Q: What is the target, and where does the binder sit?

A: It is a Kribbella lipoprotein, or possibly one domain of it. The site consists mostly of loops, with some strand residues.

Q: The target sequence is: MLLLLAVGCASLTGCGPGQSGMIGLSVDDAGRTIVVLQDCKGDIDKLKLVMLGRLKTDPETVLVEWSNPKSPKGVVQFPLVEGAGKWKPQSPVPEFDVTRHYQLRGKKENDWSNAIDITFTPTELKDLQPGQVLRWKRGLGEANEIVTMDEYTPKDCG

The starting minibinder, of 72 residues, is: MSFYDELAEKAKIIEKLLSPSQAEEIKKLLEEQATFVKEEDGWKYYKDKDGKYYALGEEGDDGLYRYLIVKQ

Predicted starting complex, target first:
């Protein structure tokens, strides 16, 4: 009995999913929305852009998927719409509806690793300036925060 | 009709997937800043002083915790 409980605890702390990264959004000098993927372990290889339902009971819509099995550890940046390298969207990124909420999710295919997603509105994207990154303000609410790229990158892998 | 269904019909619910350590961080904040309401169907519901609802789920099969933020 006690040995089984100890093995279960060790499995939860030693073998379960850890923080694999986070997703933020920035903007470049040309006004393009930039995905900022922090991949703490080098194992995030799928991204998915979703339009959330207006109410939770409404179905969400998968708009765009990306797949990059060779994504490196560290911070990867690429334009959302145009993509870059192997981070090319598998379908066109649609025009955003200002009345809707969207979510960009990241994970390792067929594994328990994930990146902390970002839920955003088109208005939040329009308010970004170059050098800024929009990310979820970790806490109770859904609010995002704007940080500098320097503040974003080193502190969120742990 | 479950409490989840009651909330879901009236509001947008933002779901976050959390690692075990992130879920523990959120659990601490809920216990400090909100009041437990009920546990139902694997969800622990909380309500803050402004009347906003939150829910924290049990560890899923993927090892991640679901955290719900009820946005009205």
């Amino acid at each position: 009995m006690l040995l089984l409980l100890a093995v279960g605890c060790a499995s939860l702390t030693g073998c379960g999913p850890g923080q694999s990264g986070m997703i933020g959004l920035s903007v470049d000098d040309a006004g393009r929305t930039i995905v900022v993927l922090q991949d703490c372990k080098g194992d995030i290889d799928k991204l998915k852009l979703v339009m959330l339902g207006r109410l939770k009971t409404d179905p969400e819509t998968v708009l765009v998927e990306w797949s990059n099995p060779k994504s490196p550890k560290g911070v990867v940046q690429f334009p959302l719409v145009e993509g870059a390298g192997k981070w090319k969207p598998q379908s066109p990124v649609p025009e955003f509806d200002v009345t809707r909420h969207y979510q960009l999710r990241g994970k390792k295919e067929n594994d328990w690793s994930n990146a902390i997603d970002i839920t955003f509105t088109p208005t939040e994207l329009k308010d970004l300036q170059p050098g800024q990154v929009l990310r979820w303000k970790r806490g109770l609410g859904e609010a995002n925060e704007i940080v500098t790229m320097d503040e974003y990158t080193p502190k969120d892998c742990g | 009709m479950s409490f989840y269904d009651e909330l879901a019909e009236k509001a947008k619910i933002i779901e976050k997937l959390l690692s075990p350590s992130q879920a523990e961080e959120i659990k601490k904040l809920l216990e400090e800043q909100a009041t437990f309401v009920k546990e139902e169907d694997g969800w622990k519901y909380y309500k803050d002083k402004d009347g906003k609802y939150y829910a924290l789920g049990e560890e899923g099969d993927d090892g991640l915790y679901r955290y719900l933020i009820v946005k009205q």

How are its mutants judged?

A: Each is compared with the template, the best design so far. The structures, and whether binding rises or falls, are computed predictions that no measurement confirms.

Q: What does Y4R do in the binder's first helix?

A: Y4 rests against target K56. The mutant ranks worse and has no reliable pose, perhaps because arginine brings positive charge beside that lysine.

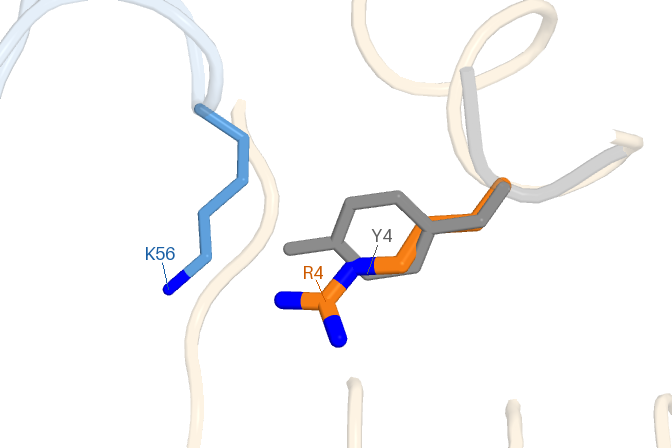
Y4R overlaid on the template's pose near target K56, with the old side chain gray, the new one orange and target residues blue. Dashes in these pictures mark polar contacts in a single prediction; the discussion ignores those that don't recur across predictions.

Q: And K71R, in the fifth strand?

A: K71 forms a salt bridge with target E142. Arginine is predicted to destabilize the complex, leaving the binder's placement uncertain. Keeping the charge is apparently not enough.

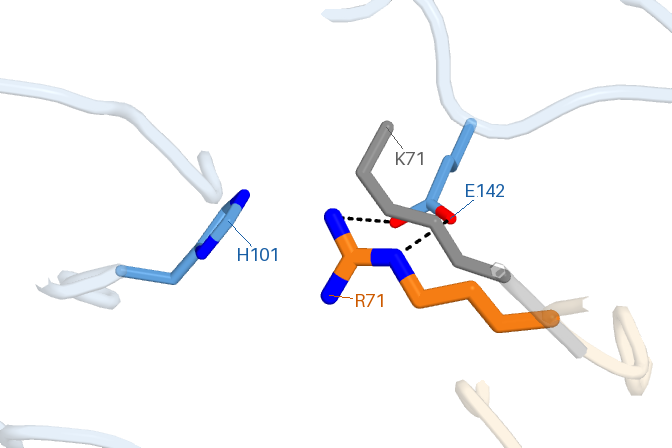
K71R with target H101 and E142.

Q: What about L30K with L64H?

A: L30, in the second helix, touches target L140, while loop residue L64 meets target N114. The pair ranks worse. No dependable pose emerges, and neither substitution can be blamed alone.

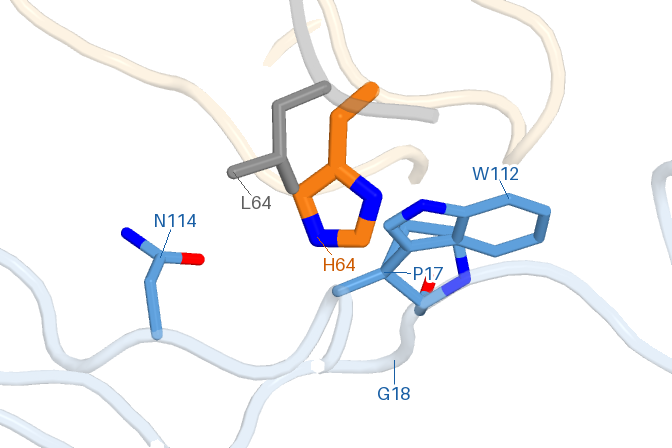
L64H overlaid on the template's pose, with target P17, G18, W112 and N114.

Q: How does D62Y fare?

A: This loop aspartate only grazes target W112. Tyrosine ranks worse, and the modelled pose is too uncertain to show why.

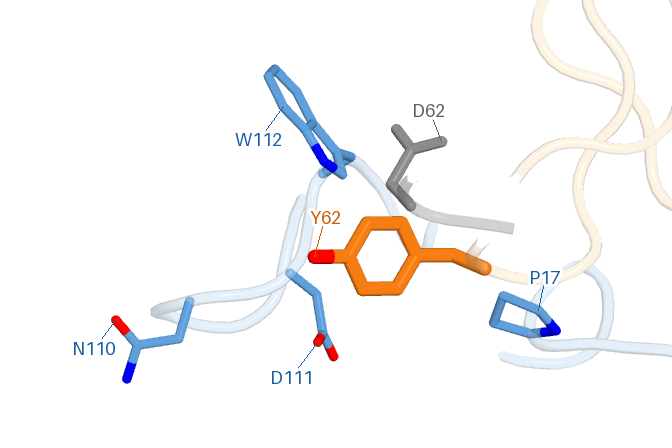
D62Y with target P17, N110, D111 and W112.

Q: Suppose K16A comes with L30N?

A: K16, in the first strand, pairs with target D117 and lies against W136; L30 touches target L140. Together the substitutions are predicted to destabilize the complex, with no clear pose. Losing either the salt bridge or the nonpolar contact could be responsible.

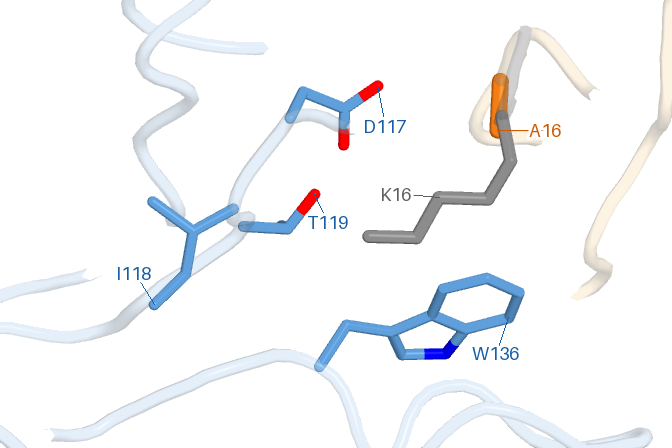
K16A overlaid on the template's pose, with target D117, I118, T119 and W136.

Q: What happens with K12I?

A: K12, also in the first strand, hydrogen-bonds to the backbone of target G53 and R54 and touches H101. The mutant ranks far better and becomes the template. I12 lies against target R54. Binder D5 gains a salt bridge and A8 a backbone hydrogen bond with target K56, which loses contact with binder Y4 and I13. A branched, uncharged side chain may let this target loop settle more favorably.

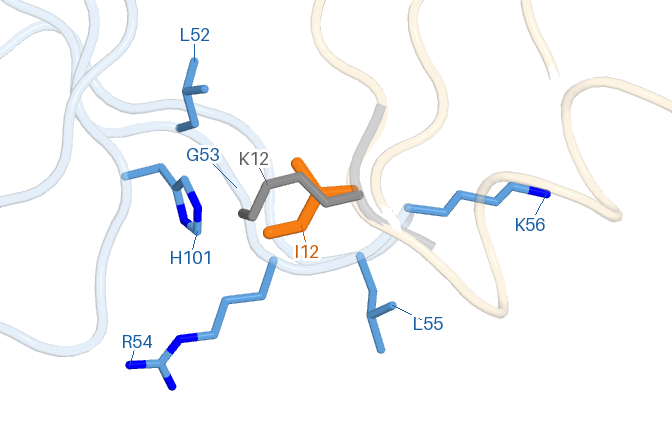
K12I with target L52 through K56 and H101.

Q: And I69L, in the fifth strand?

A: I69 sits against target G141 and E142. Leucine ranks worse despite keeping both neighbors, so side-chain shape may matter.

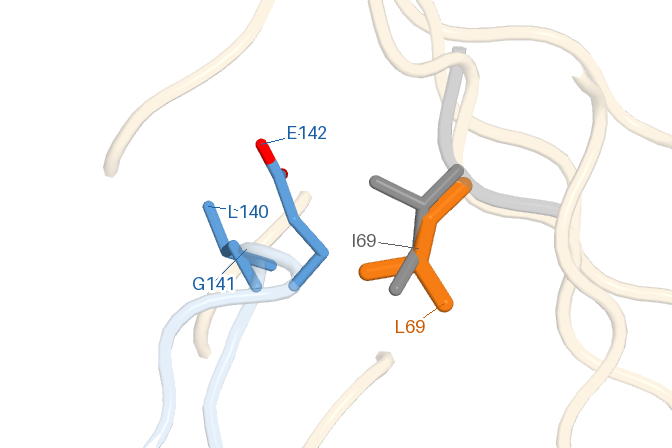
I69L with target L140, G141 and E142.

Q: What does E15D change?

A: The backbone of E15, in the first strand, hydrogen-bonds to target Q103. The ranking is about the same, so the template stays. D15 only brushes target Q103 and D117, while new backbone bonds to target K56 and T57 may offset the losses.

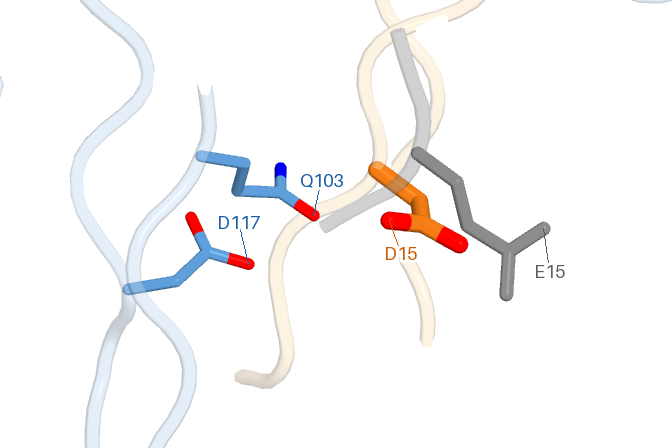
E15D with target Q103 and D117.

Q: What about L30N alone?

A: L30 contacts target L140. This mutant ranks far worse and cannot be placed reliably. A polar amide is probably a poor partner for that leucine, which fits both earlier pairs that made position 30 polar.

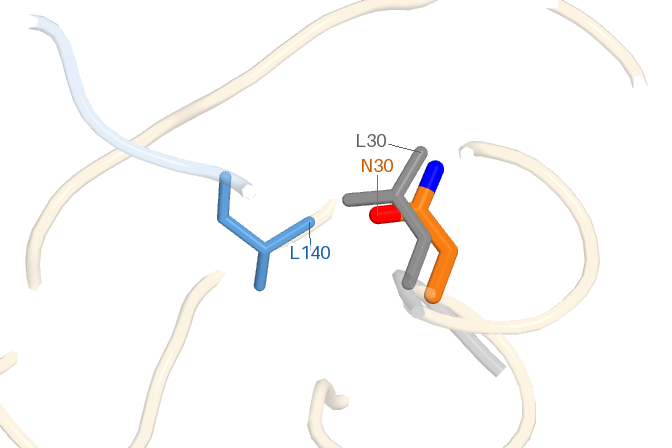
L30N overlaid on the template's pose, with target L140.

Q: How about K38L with K44S?

A: These lysines, in the second and third strands, make no lasting target contact. The pair is predicted to stabilize the complex, and both substitutions join the template. Neither new residue holds the target, but binder Y4 regains target K56, and binder A8 and A11 add backbone bonds to target T57 and K56, respectively. The D5 salt bridge disappears. The effect seems indirect and cannot be assigned to either substitution.

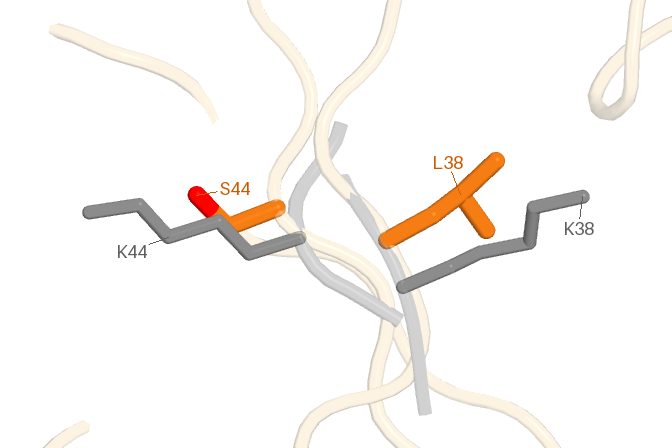
K38L and K44S, with no target residue near enough to draw.

Q: And E9D, in the first helix?

A: E9 lightly touches target L55 and T57. Aspartate ranks worse. It skims only L55, and binder L18 and I26 lose contact with target W136 and G139. Aspartate's weaker preference for helices might contribute.

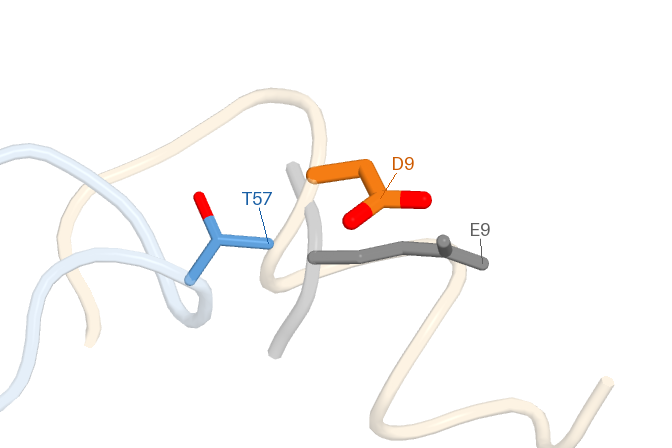
E9D with target T57.

Q: What does K71L do?

A: K71 now touches target H101 as well as pairing with E142. Predicted stability is essentially unchanged, and the template keeps lysine. Leucine contacts both residues without the salt bridge, suggesting that charge is dispensable and that arginine's earlier problem is shape.

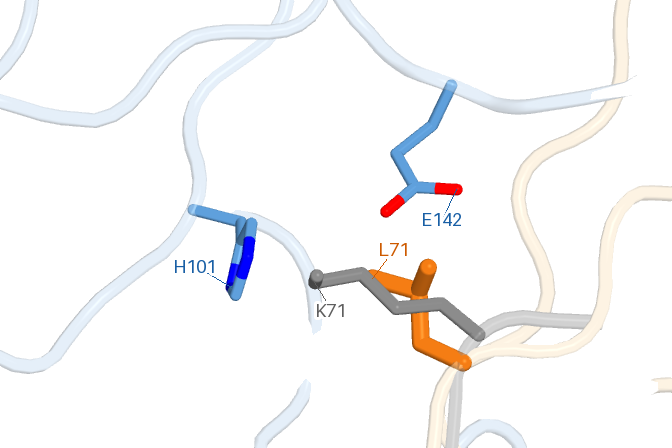
K71L with target H101 and E142.

Q: What if A8L accompanies L64V?

A: A8, in the first helix, makes backbone bonds with target K56 and T57; L64 touches target P17 and N114. The mutant ranks far worse. The binder shifts, L8 touches K56 without those bonds, and V64 barely reaches target W112 and N114. Crowding at position 8 is plausible, but so is lost packing at 64.

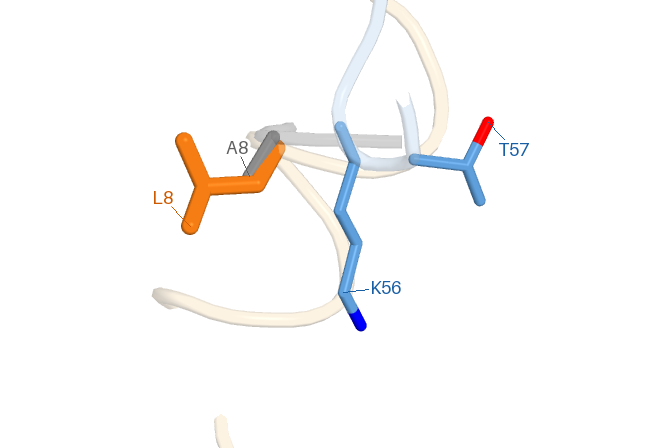
A8L with target K56 and T57.

Q: How does I69V compare?

A: I69 still lies against target G141 and E142. Valine is predicted to destabilize the complex greatly. It keeps those contacts, but hydrogen bonds from binder A8 to target T57 and from binder K16 to the target D117 backbone are lost. With I69L, this suggests that isoleucine's length and branching both matter.

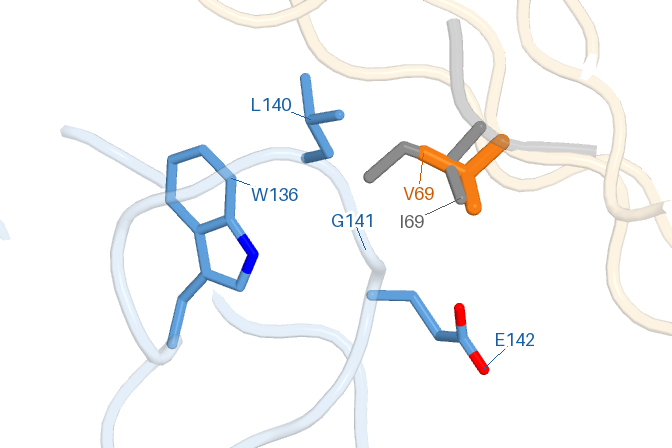
I69V with target W136, L140, G141 and E142.

Q: And L64K?

A: L64 rests on target P17 and N114. Lysine ranks better and enters the template. It keeps P17 and hydrogen-bonds to target S20, while binder L17 and Y67 gain bonds to target Q19 and G139. Its long chain probably preserves packing while delivering a polar tip.

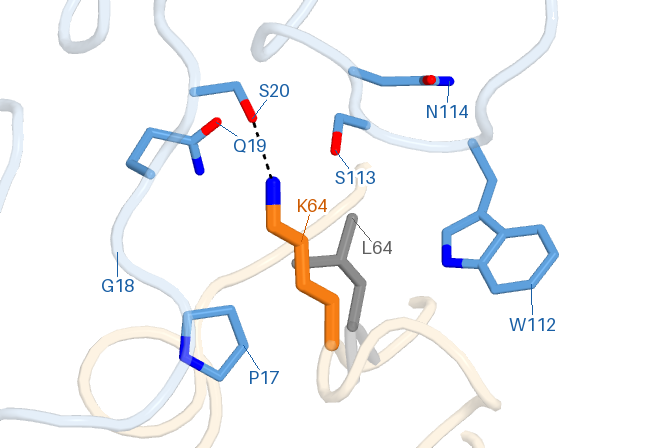
L64K with target P17 through S20 and W112 through N114.

Q: What comes of Y4F?

A: Y4 leans on target K56. Removing its hydroxyl makes the mutant rank far worse. F4 has no persistent target contact, and the backbone bonds from binder A8 to target T57 and binder A11 to target K56 vanish. The hydroxyl may help position this region, though the contacts do not show how.

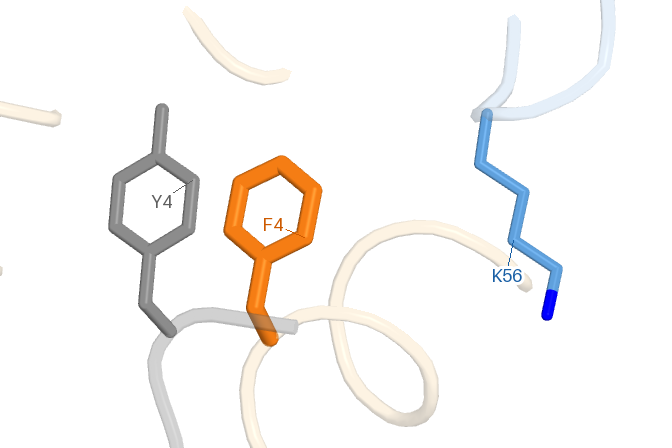
Y4F with target K56.

Q: Which design is best overall?

A: The one carrying K12I, K38L, K44S and L64K, which ranks far better than the start and has a confidently predicted interface: MSFYDELAEKAIIIEKLLSPSQAEEIKKLLEEQATFVLEEDGWSYYKDKDGKYYALGEEGDDGKYRYLIVKQ

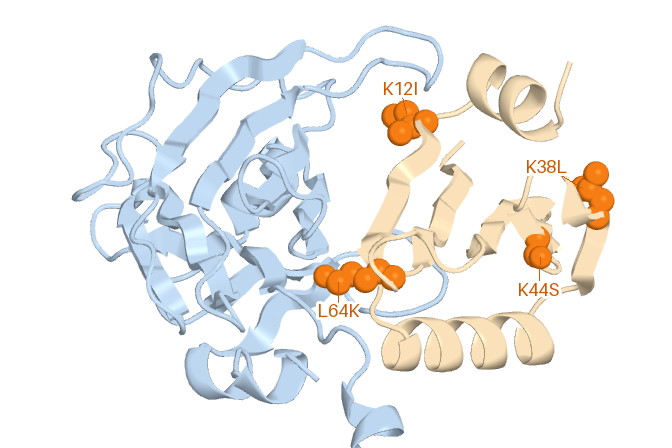
The final complex, with the target pale blue, the binder pale orange and side chains that differ from the start as orange spheres.

Q: So what does this target want from a binder?

A: The predictions favor nonpolar packing along target G139 to E142, especially from binder L30 and I69, with L29, Y54 and Y67 alongside. Around target K56 and H101, they favor tyrosine at binder position 4 and isoleucine at 12, and possibly a small residue at 8 that allows backbone pairing. Lysine suits position 64, reaching target S20. Binder K16 pairs with target D117, although its contribution is never isolated, and position 71 accepts lysine or leucine.

The predictions argue against a polar residue at 30, arginine at 4 or 71, aspartate at 9 and tyrosine at 62. They also disfavor substitutions that look conservative: phenylalanine at 4, and leucine or valine at 69.